An antibody Fv against an IS402-like domain from Streptomyces

A tryptophan on one of the target's helices offers a broad ring for a binder to rest against, in a largely helical site that also holds a tyrosine, leucines and arginines. The target is an insertion element IS402-like domain-containing protein from Streptomyces, possibly a single domain of it, and the binder is an antibody Fv. All structures and effects described here are model predictions, untested by experiment. Residues are numbered sequentially along each chain, without an antibody numbering scheme.

Target: MEALARRLVPDAMWAAAGPLLPDRRPRPQGGGRAAADARAVLVAVVYVVTSGCAWQHLPPSFGVSVPTAHRWFTRWTGADLWRNLCEATSHDPALADWTRAIQECAARRVHT

Starting design: VH: EVKLLESGGGLVQPGGSQKLSCAASGFDFSDSWMSWVRQAPGKGLEWIGEILLTPSLINYTPSLKDKFIISRDNAKNTLYLQMSKVRSEDTALYYCARNQYLAPEYWGQGTTLTVSS VL: DIVMTQAAFSNPVTLGTSASISCRSSKSLLTSNGLNLLYWYLQKPGQSPQLLIYQGSYRVSGVPDRFSSSGSGTDFTLRISRVEAEDVGVYYCAQGLDESFTFGGGTKLEIK

Predicted complex (target, then binder):
């Protein structure tokens, strides 16, 4: 699971995503743990969006509930995360290809 | 209806190269994870690897990664398996599969590669 | 590398009775989320493999409830109650823990 999580959300992608995440839930003291939680949710969301699976088929092995993953997908999409992430990763061709694929899949998911 | 059709098998000489194709229809290929699995005559299943949505996100069985290159062309809804330096042990039925549940879930009927000895 | 071990043949069974197929993993498949990354496939004669069970004990939609999987860690059993003629084939266990999806050698189910 950790290796898959790093393939879906590489460290460089997470570094780019962190500043772009909307500050929806300020964490008074759990900053490190809150960041890990957000990364785990991003991993689960990226899996669902890029795998063609229904939200209810999110494998339990990701350790993120379906309502949580779907709620954060909706919030991030509304904050234009996927486009901003593509722009933030444009300097690395392999990473840019991946974030563009995520953006395209996320766009199709919104209309369904 | 989901359909996967493998092609490009046949007879090849030892030391040669071969490229197999898998034509996909009936689902959104561009947002699906895909796999290659092979089965030698009379033998069990051997996972070769998987590809996510981009060429940079490919995973192979470690002992096979120097022999195979998985690629995809989303505009053509086609998955590929490139083989090099083939040997008699590479004689097998080669399946492509669409992944779901983090596993090969829907399989084509396969294409047979035979390496002459 | 994780090795999945199965006996090549099950004991032949009478139609309508139960069959059990064993699978052993060289490494625990149990994740921190309490799930085993274990899969079961059936390959009927002359056909492509079909997925029956995913991530321990979840049945794929359309798979009859007479197929069930039990066990945890390294030892797993597929149970088929009320065996029918169409259940004949080779059953493979597989693991998806370490990103290198690995099949067992397969167990042939035979009818008396």
């Amino acid at each position: 699971m950790e290796a898959l999580a790093r393939r879906l959300v590489p460290d460089a992608m997470w570094a780019a995503a962190g500043p772009l995440l909307p500050d929806r839930r300020p964490r008074p003291q759990g900053g490190g743990r809150a960041a890990a939680d957000a990364r785990a949710v991003l991993v689960a969301v990226v899996y669902v969006v890029t795998s063609g699976c229904a939200w209810q088929h999110l494998p339990p092995s990701f350790g993120v509930s379906v309502p949580t993953a779907h709620r954060w997908f909706t919030r991030w999409t509304g904050a234009d995360l996927w486009r901003n992430l593509c722009e933030a990763t444009s300097h690395d061709p392999a990473l840019a290809d991946w974030t563009r694929a995520i953006q395209e899949c996320a766009a199709r998911r919104v209309h369904t | 209806e989901v359909k996967l059709l493998e092609s490009g098998g046949g007879l090849v000489q030892p030391g040669g190269s071969q490229k197999l194709s898998c034509a996909a229809s009936g689902f959104d290929f561009s947002d699906s994870w895909m796999s290659w699995v092979r089965q030698a005559p009379g033998k069990g299943l051997e996972w070769i690897g998987e590809i996510l949505l981009t060429p940079s996100l490919i995973n192979y069985t470690p002992s096979l990664k120097d022999k195979f290159i998985i690629s995809r062309d989303n505009a053509k809804n086609t998955l590929y398996l490139q083989m090099s330096k083939v040997r008699s042990e590479d004689t097998a039925l080669y399946y492509c599969a669409r992944n779901q549940y983090l596993a090969p879930e829907y399989w084509g009927q396969g294409t047979t590669l035979t390496v002459s000895s | 590398d994780i090795v999945m071990t199965q006996a090549a043949f099950s004991n032949p069974v009478t139609l309508g009775t139960s069959a059990s197929i064993s699978c052993r993993s060289s490494k625990s498949l149990l994740t921190s989320n309490g799930l085993n990354l274990l899969y079961w496939y059936l390959q009927k004669p002359g056909q492509s493999p079909q997925l029956l069970i995913y991530q321990g004990s979840y049945r794929v939609s359309g798979v009859p409830d007479r197929f069930s999987s039990s066990g945890s860690g390294t030892d797993f059993t597929l149970r088929i109650s009320r065996v029918e003629a169409e259940d004949v084939g080779v059953y493979y266990c597989a693991q998806g823990l370490d990103e290198s999806f690995t099949f067992g050698g397969g167990t042939k189910l035979e009818i008396k």

The first design mutates heavy leucine 102 to methionine. This CDR-H3 leucine lies against a hydrophobic patch formed by target Leu4, Tyr47, Pro59 and Phe62. The variant's predicted affinity comes out far behind that of the starting design. The model cannot place it reliably on the target. Methionine is also hydrophobic, so its longer, unbranched shape may be the difficulty.

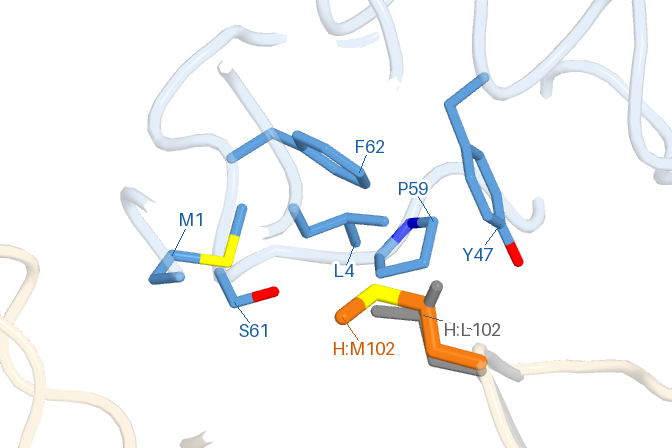
Heavy leucine 102 to methionine near target Leu4, Tyr47, Pro59 and Phe62, with the old side chain gray, the new one orange and target residues blue. In every panel, a dashed line is a polar contact in that particular model; only those that persist from model to model count as bonds in the text.

Next comes heavy tryptophan 33 to threonine. This CDR-H1 tryptophan contacts target Leu4, Leu8, Tyr47 and Ser51 and hydrogen bonds to the Thr50 backbone. Carrying threonine, the binder is predicted to interact far more weakly than the starting design. No dependable binding arrangement emerges, probably because so small a residue cannot cover the same surface.

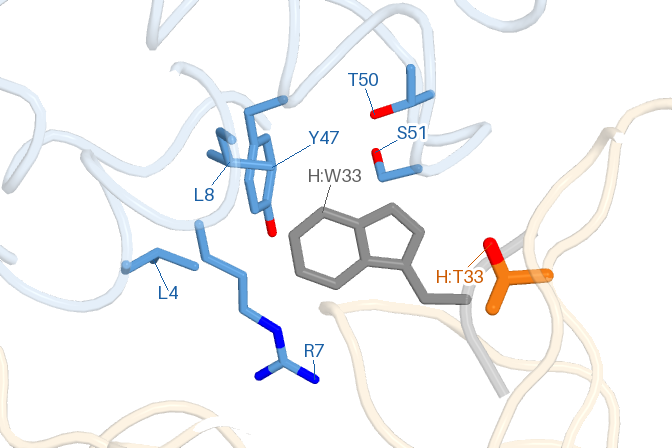
Heavy tryptophan 33 to threonine, with target Leu4, Leu8, Tyr47, Thr50 and Ser51.

Heavy leucine 102 to glutamine returns to the residue facing target Leu4, Tyr47, Pro59 and Phe62. Predicted binding worsens sharply. The complex is too uncertain to read contacts from, but burying a polar amide among nonpolar side chains is likely to be costly.

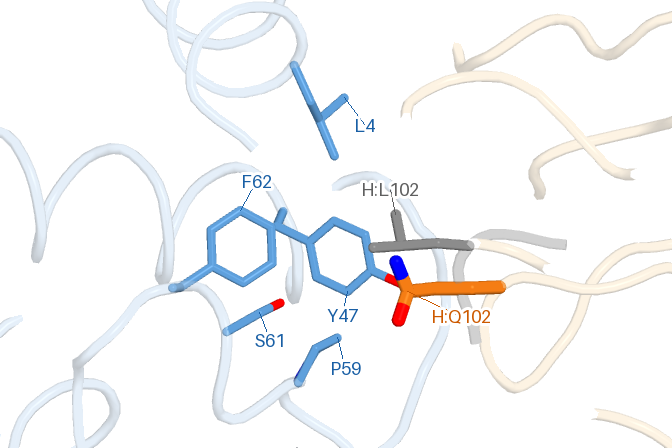
Heavy leucine 102 to glutamine, with target Leu4, Tyr47, Pro59 and Phe62.

Another design mutates heavy aspartate 31 to asparagine. The aspartate, in CDR-H1, touches target Cys105 and shares a main-chain hydrogen bond with Gly52. The prediction places this variant far above the starting design, making it the best design so far. Asn31 keeps those contacts and adds hydrogen bonds to target Arg108 and the backbone of Val49 and Thr50, while heavy Trp33 shifts its bond from the Thr50 backbone to the side chain. The likely explanation is that an amide can donate hydrogen bonds to backbone carbonyls, which a charged carboxylate cannot.

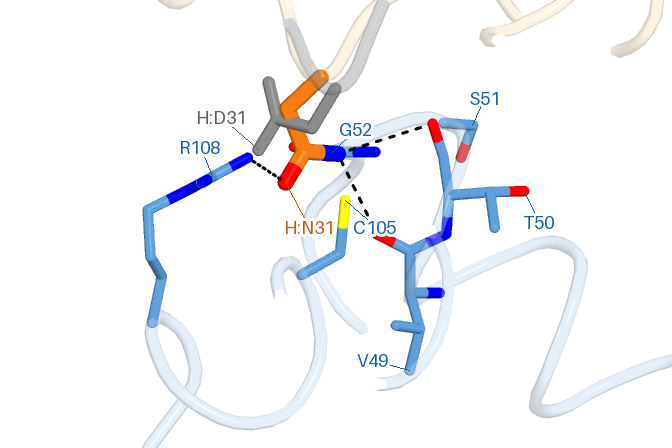
Heavy aspartate 31 to asparagine, with target Val49, Thr50, Gly52, Cys105 and Arg108.

With Asn31 carried forward, heavy leucine 102 to tyrosine puts a ring where leucine meets the hydrophobic patch. I'd call this a heavy loss for predicted binding. The model finds no convincing complex, which suggests that the ring and its hydroxyl do not fit.

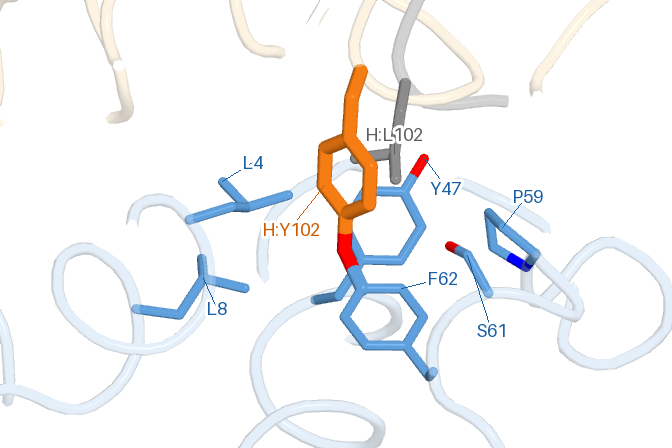
Heavy leucine 102 to tyrosine, with target Leu4, Tyr47, Pro59 and Phe62.

Heavy leucine 102 to phenylalanine presents the same patch with a ring lacking the hydroxyl. The variant's computed affinity probably sinks far below that of the best design so far. Its placement is again uncertain. Since both rings fare badly, bulk or flatness seems a better explanation than the hydroxyl alone.

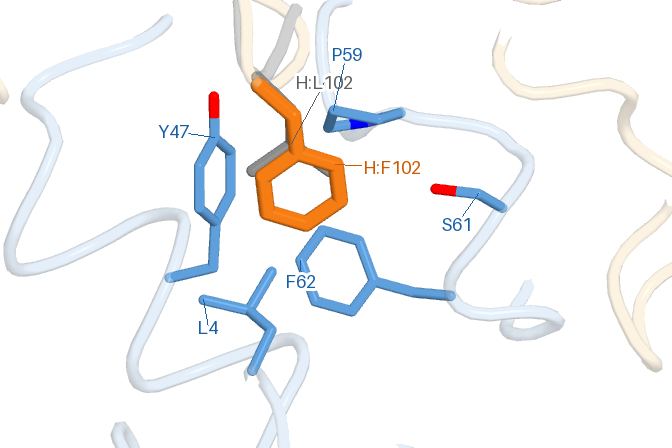
Heavy leucine 102 to phenylalanine, laid onto the earlier design's pose, with target Leu4, Tyr47, Pro59 and Phe62.

Heavy leucine 102 to isoleucine moves the branch of the side chain that meets this patch, keeping its size. Predicted affinity comes out ahead of the best design so far, and Ile102 joins Asn31. It touches the same target residues, Leu4, Tyr47, Pro59 and Phe62, so the contacts alone do not explain the gain. Branching nearer the backbone may give a snugger fit.

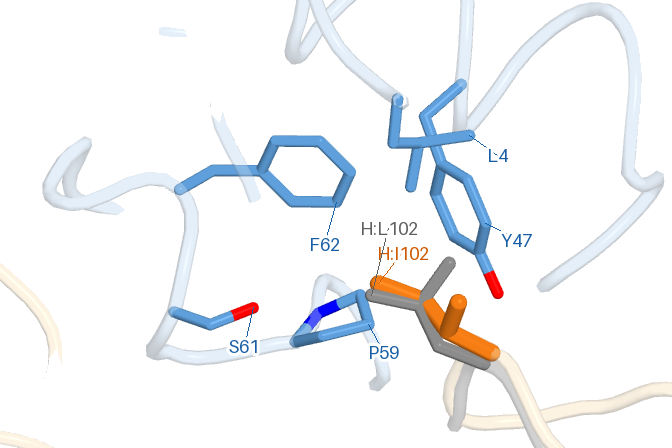
Heavy leucine 102 to isoleucine, with target Leu4, Tyr47, Pro59 and Phe62.

In CDR-H2, heavy asparagine 59 to tyrosine enlarges a residue resting against target Arg7. Carrying tyrosine, the binder forms a weaker modelled interaction than the best design so far. Tyr59 still meets Arg7, and light Glu99 gains packing and a salt bridge with that arginine. However, Glu99 leaves target Ala3, and heavy Trp33 loses its bond to Thr50. The ring may unsettle its neighbors more than it helps.

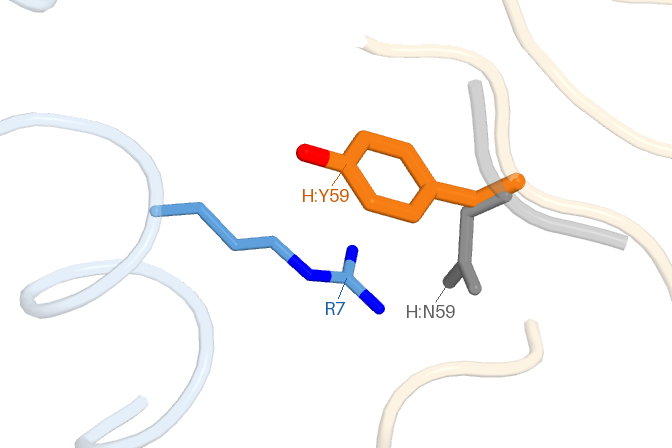
Heavy asparagine 59 to tyrosine, with target Arg7.

Heavy isoleucine 102 to serine shrinks the residue covering target Leu4, Tyr47, Pro59 and Phe62. Predicted binding worsens greatly, and no trustworthy complex is obtained. A small polar side chain presumably leaves the patch unfilled.

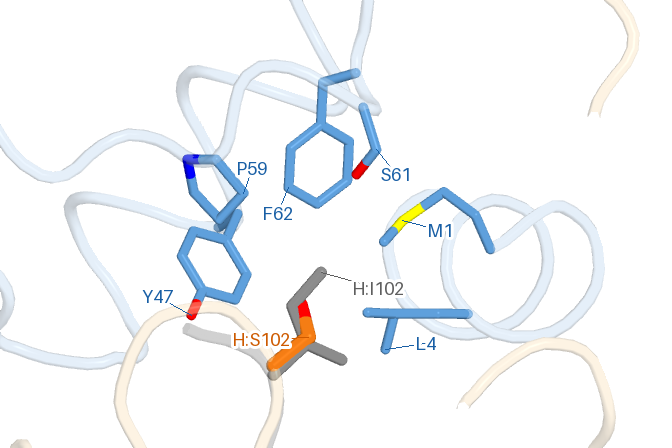
Heavy isoleucine 102 to serine, with target Leu4, Tyr47, Pro59 and Phe62.

Heavy leucine 52 to isoleucine alters a CDR-H2 residue that only grazes target Arg7, Leu8 and Trp98. The prediction places it about level with the best design so far, and leucine stays. Ile52 settles against Trp98, while heavy Leu53 loses target Ala101 and heavy Thr54 loses target Asp97. These changes may roughly cancel.

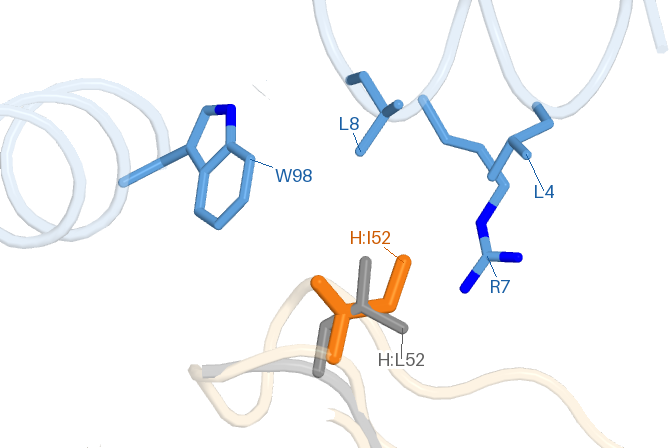
Heavy leucine 52 to isoleucine, with target Arg7, Leu8 and Trp98.

In the same loop, heavy leucine 57 to proline replaces a side chain lying on target Trp98. I'd call this a loss for predicted binding. Pro57 leaves Trp98 and merely brushes Arg7. Heavy Trp33 loses its bond to target Thr50, and heavy Leu53 and Thr54 part from Ala101 and Asp97. Proline probably reaches too little of the tryptophan, and may distort the loop.

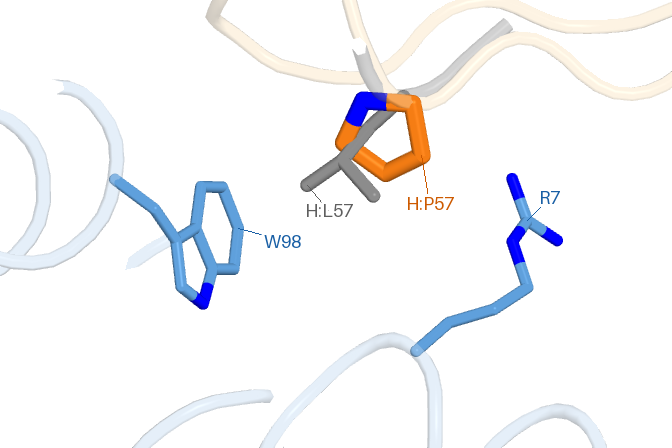
Heavy leucine 57 to proline, with target Arg7 and Trp98.

Light serine 32 to proline changes a CDR-L1 residue with no lasting target contact. The variant's computed affinity probably stays level with the best design so far, and serine is retained. Proline makes no persistent contact either, so there seems little to gain or lose.

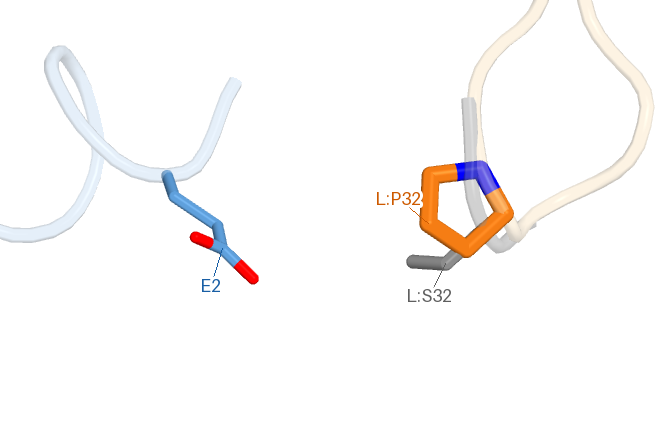
Light serine 32 to proline, with target Glu2.

Heavy leucine 52 to alanine shortens the side chain that skims target Arg7, Leu8 and Trp98. Predicted affinity comes out far behind the best design so far. Ala52 does touch Trp98, and heavy Trp33 gains a bond to the Thr50 backbone. But heavy Asn31 loses its own bond to that backbone, Trp33 leaves target Tyr47, and heavy Thr54 leaves Asp97. Since isoleucine is tolerated, bulk here may support the neighboring binder residues.

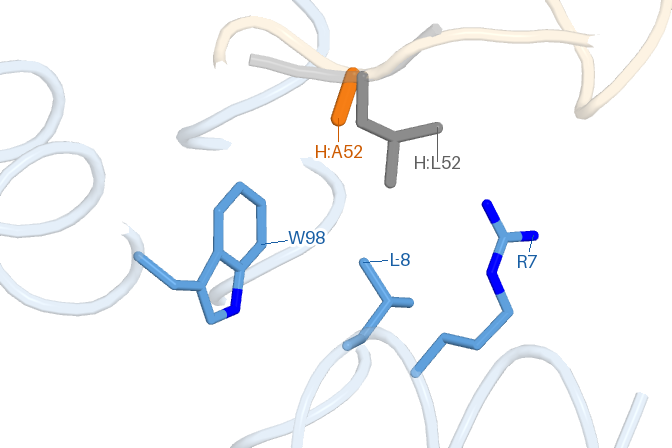
Heavy leucine 52 to alanine, with target Arg7, Leu8 and Trp98.

Light leucine 35 to valine trims a CDR-L1 residue resting on target Pro60 and Ser61. Carrying valine, the binder forms a stronger predicted interaction than the best design so far, and the mutation is kept. Val35 preserves both contacts, while light Thr31 reaches target Met1 and light Asn33 reaches Gly63. The shorter side chain may let the loop sit closer.

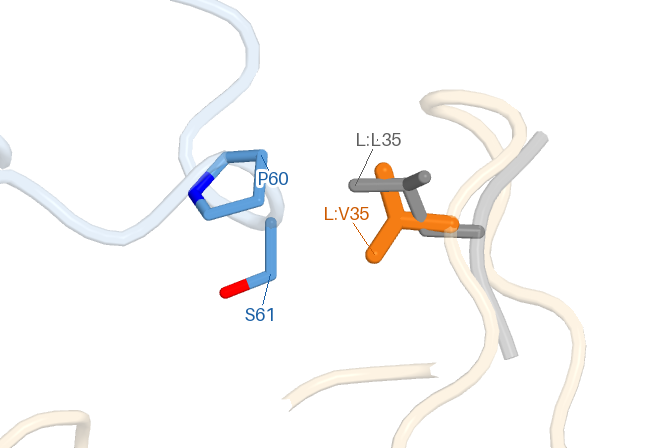
Light leucine 35 to valine, with target Pro60 and Ser61.

Light tyrosine 54 to serine removes a framework ring in glancing contact with target Pro60. Predicted binding worsens markedly. Ser54 has no stable target contact, and light Gln55 stops packing against Ser61. New bonds from heavy Trp33 to the Thr50 backbone and between the backbones of light Leu97 and target Met1 do not compensate. The contacts hardly explain so large a drop, but the ring may brace nearby loops.

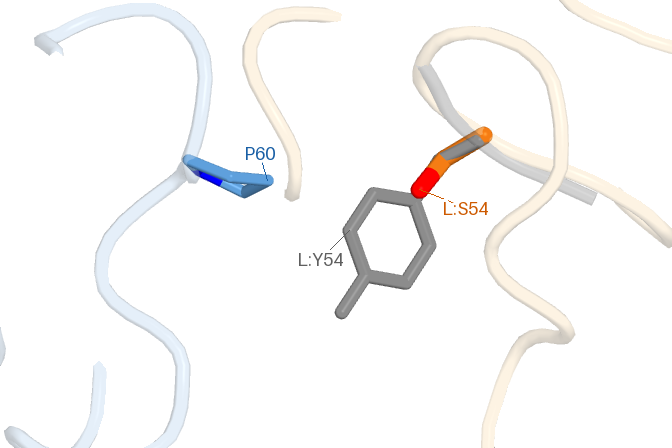
Light tyrosine 54 to serine, with target Pro60.

The best design overall combines heavy aspartate 31 to asparagine, heavy leucine 102 to isoleucine and light leucine 35 to valine. It is predicted to bind far better than the starting design, with a confidently modelled interface.

Final design: VH: EVKLLESGGGLVQPGGSQKLSCAASGFDFSNSWMSWVRQAPGKGLEWIGEILLTPSLINYTPSLKDKFIISRDNAKNTLYLQMSKVRSEDTALYYCARNQYIAPEYWGQGTTLTVSS VL: DIVMTQAAFSNPVTLGTSASISCRSSKSLLTSNGVNLLYWYLQKPGQSPQLLIYQGSYRVSGVPDRFSSSGSGTDFTLRISRVEAEDVGVYYCAQGLDESFTFGGGTKLEIK

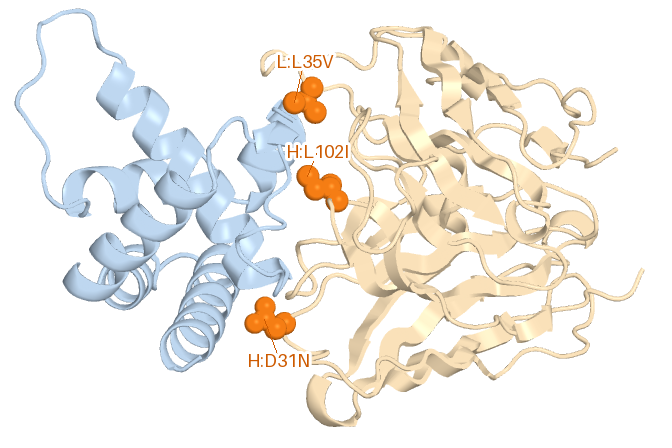
The whole final complex, with the target pale blue, the binder pale orange and side chains that differ from the start as orange spheres.

For this target, the predictions favor a compact, branched hydrocarbon at heavy 102 against Leu4, Tyr47, Pro59 and Phe62, with isoleucine best among those tried. They favor keeping heavy Trp33 across Leu4, Leu8, Tyr47 and Ser51, and placing an amide at heavy 31 to bond with the backbone of Val49 and Thr50. Heavy Leu57 suits target Trp98, and a short branched residue at light 35 suits Pro60 and Ser61. Acidic binder residues pair with target Arg7 and Arg108 in the final model, though no mutation tests them.

The predictions disfavor aromatic, polar or long flexible side chains at heavy 102, proline at heavy 57 and tyrosine at heavy 59. They also argue against shrinking heavy Leu52 or light Tyr54, which appear to matter much more than their faint target contacts suggest.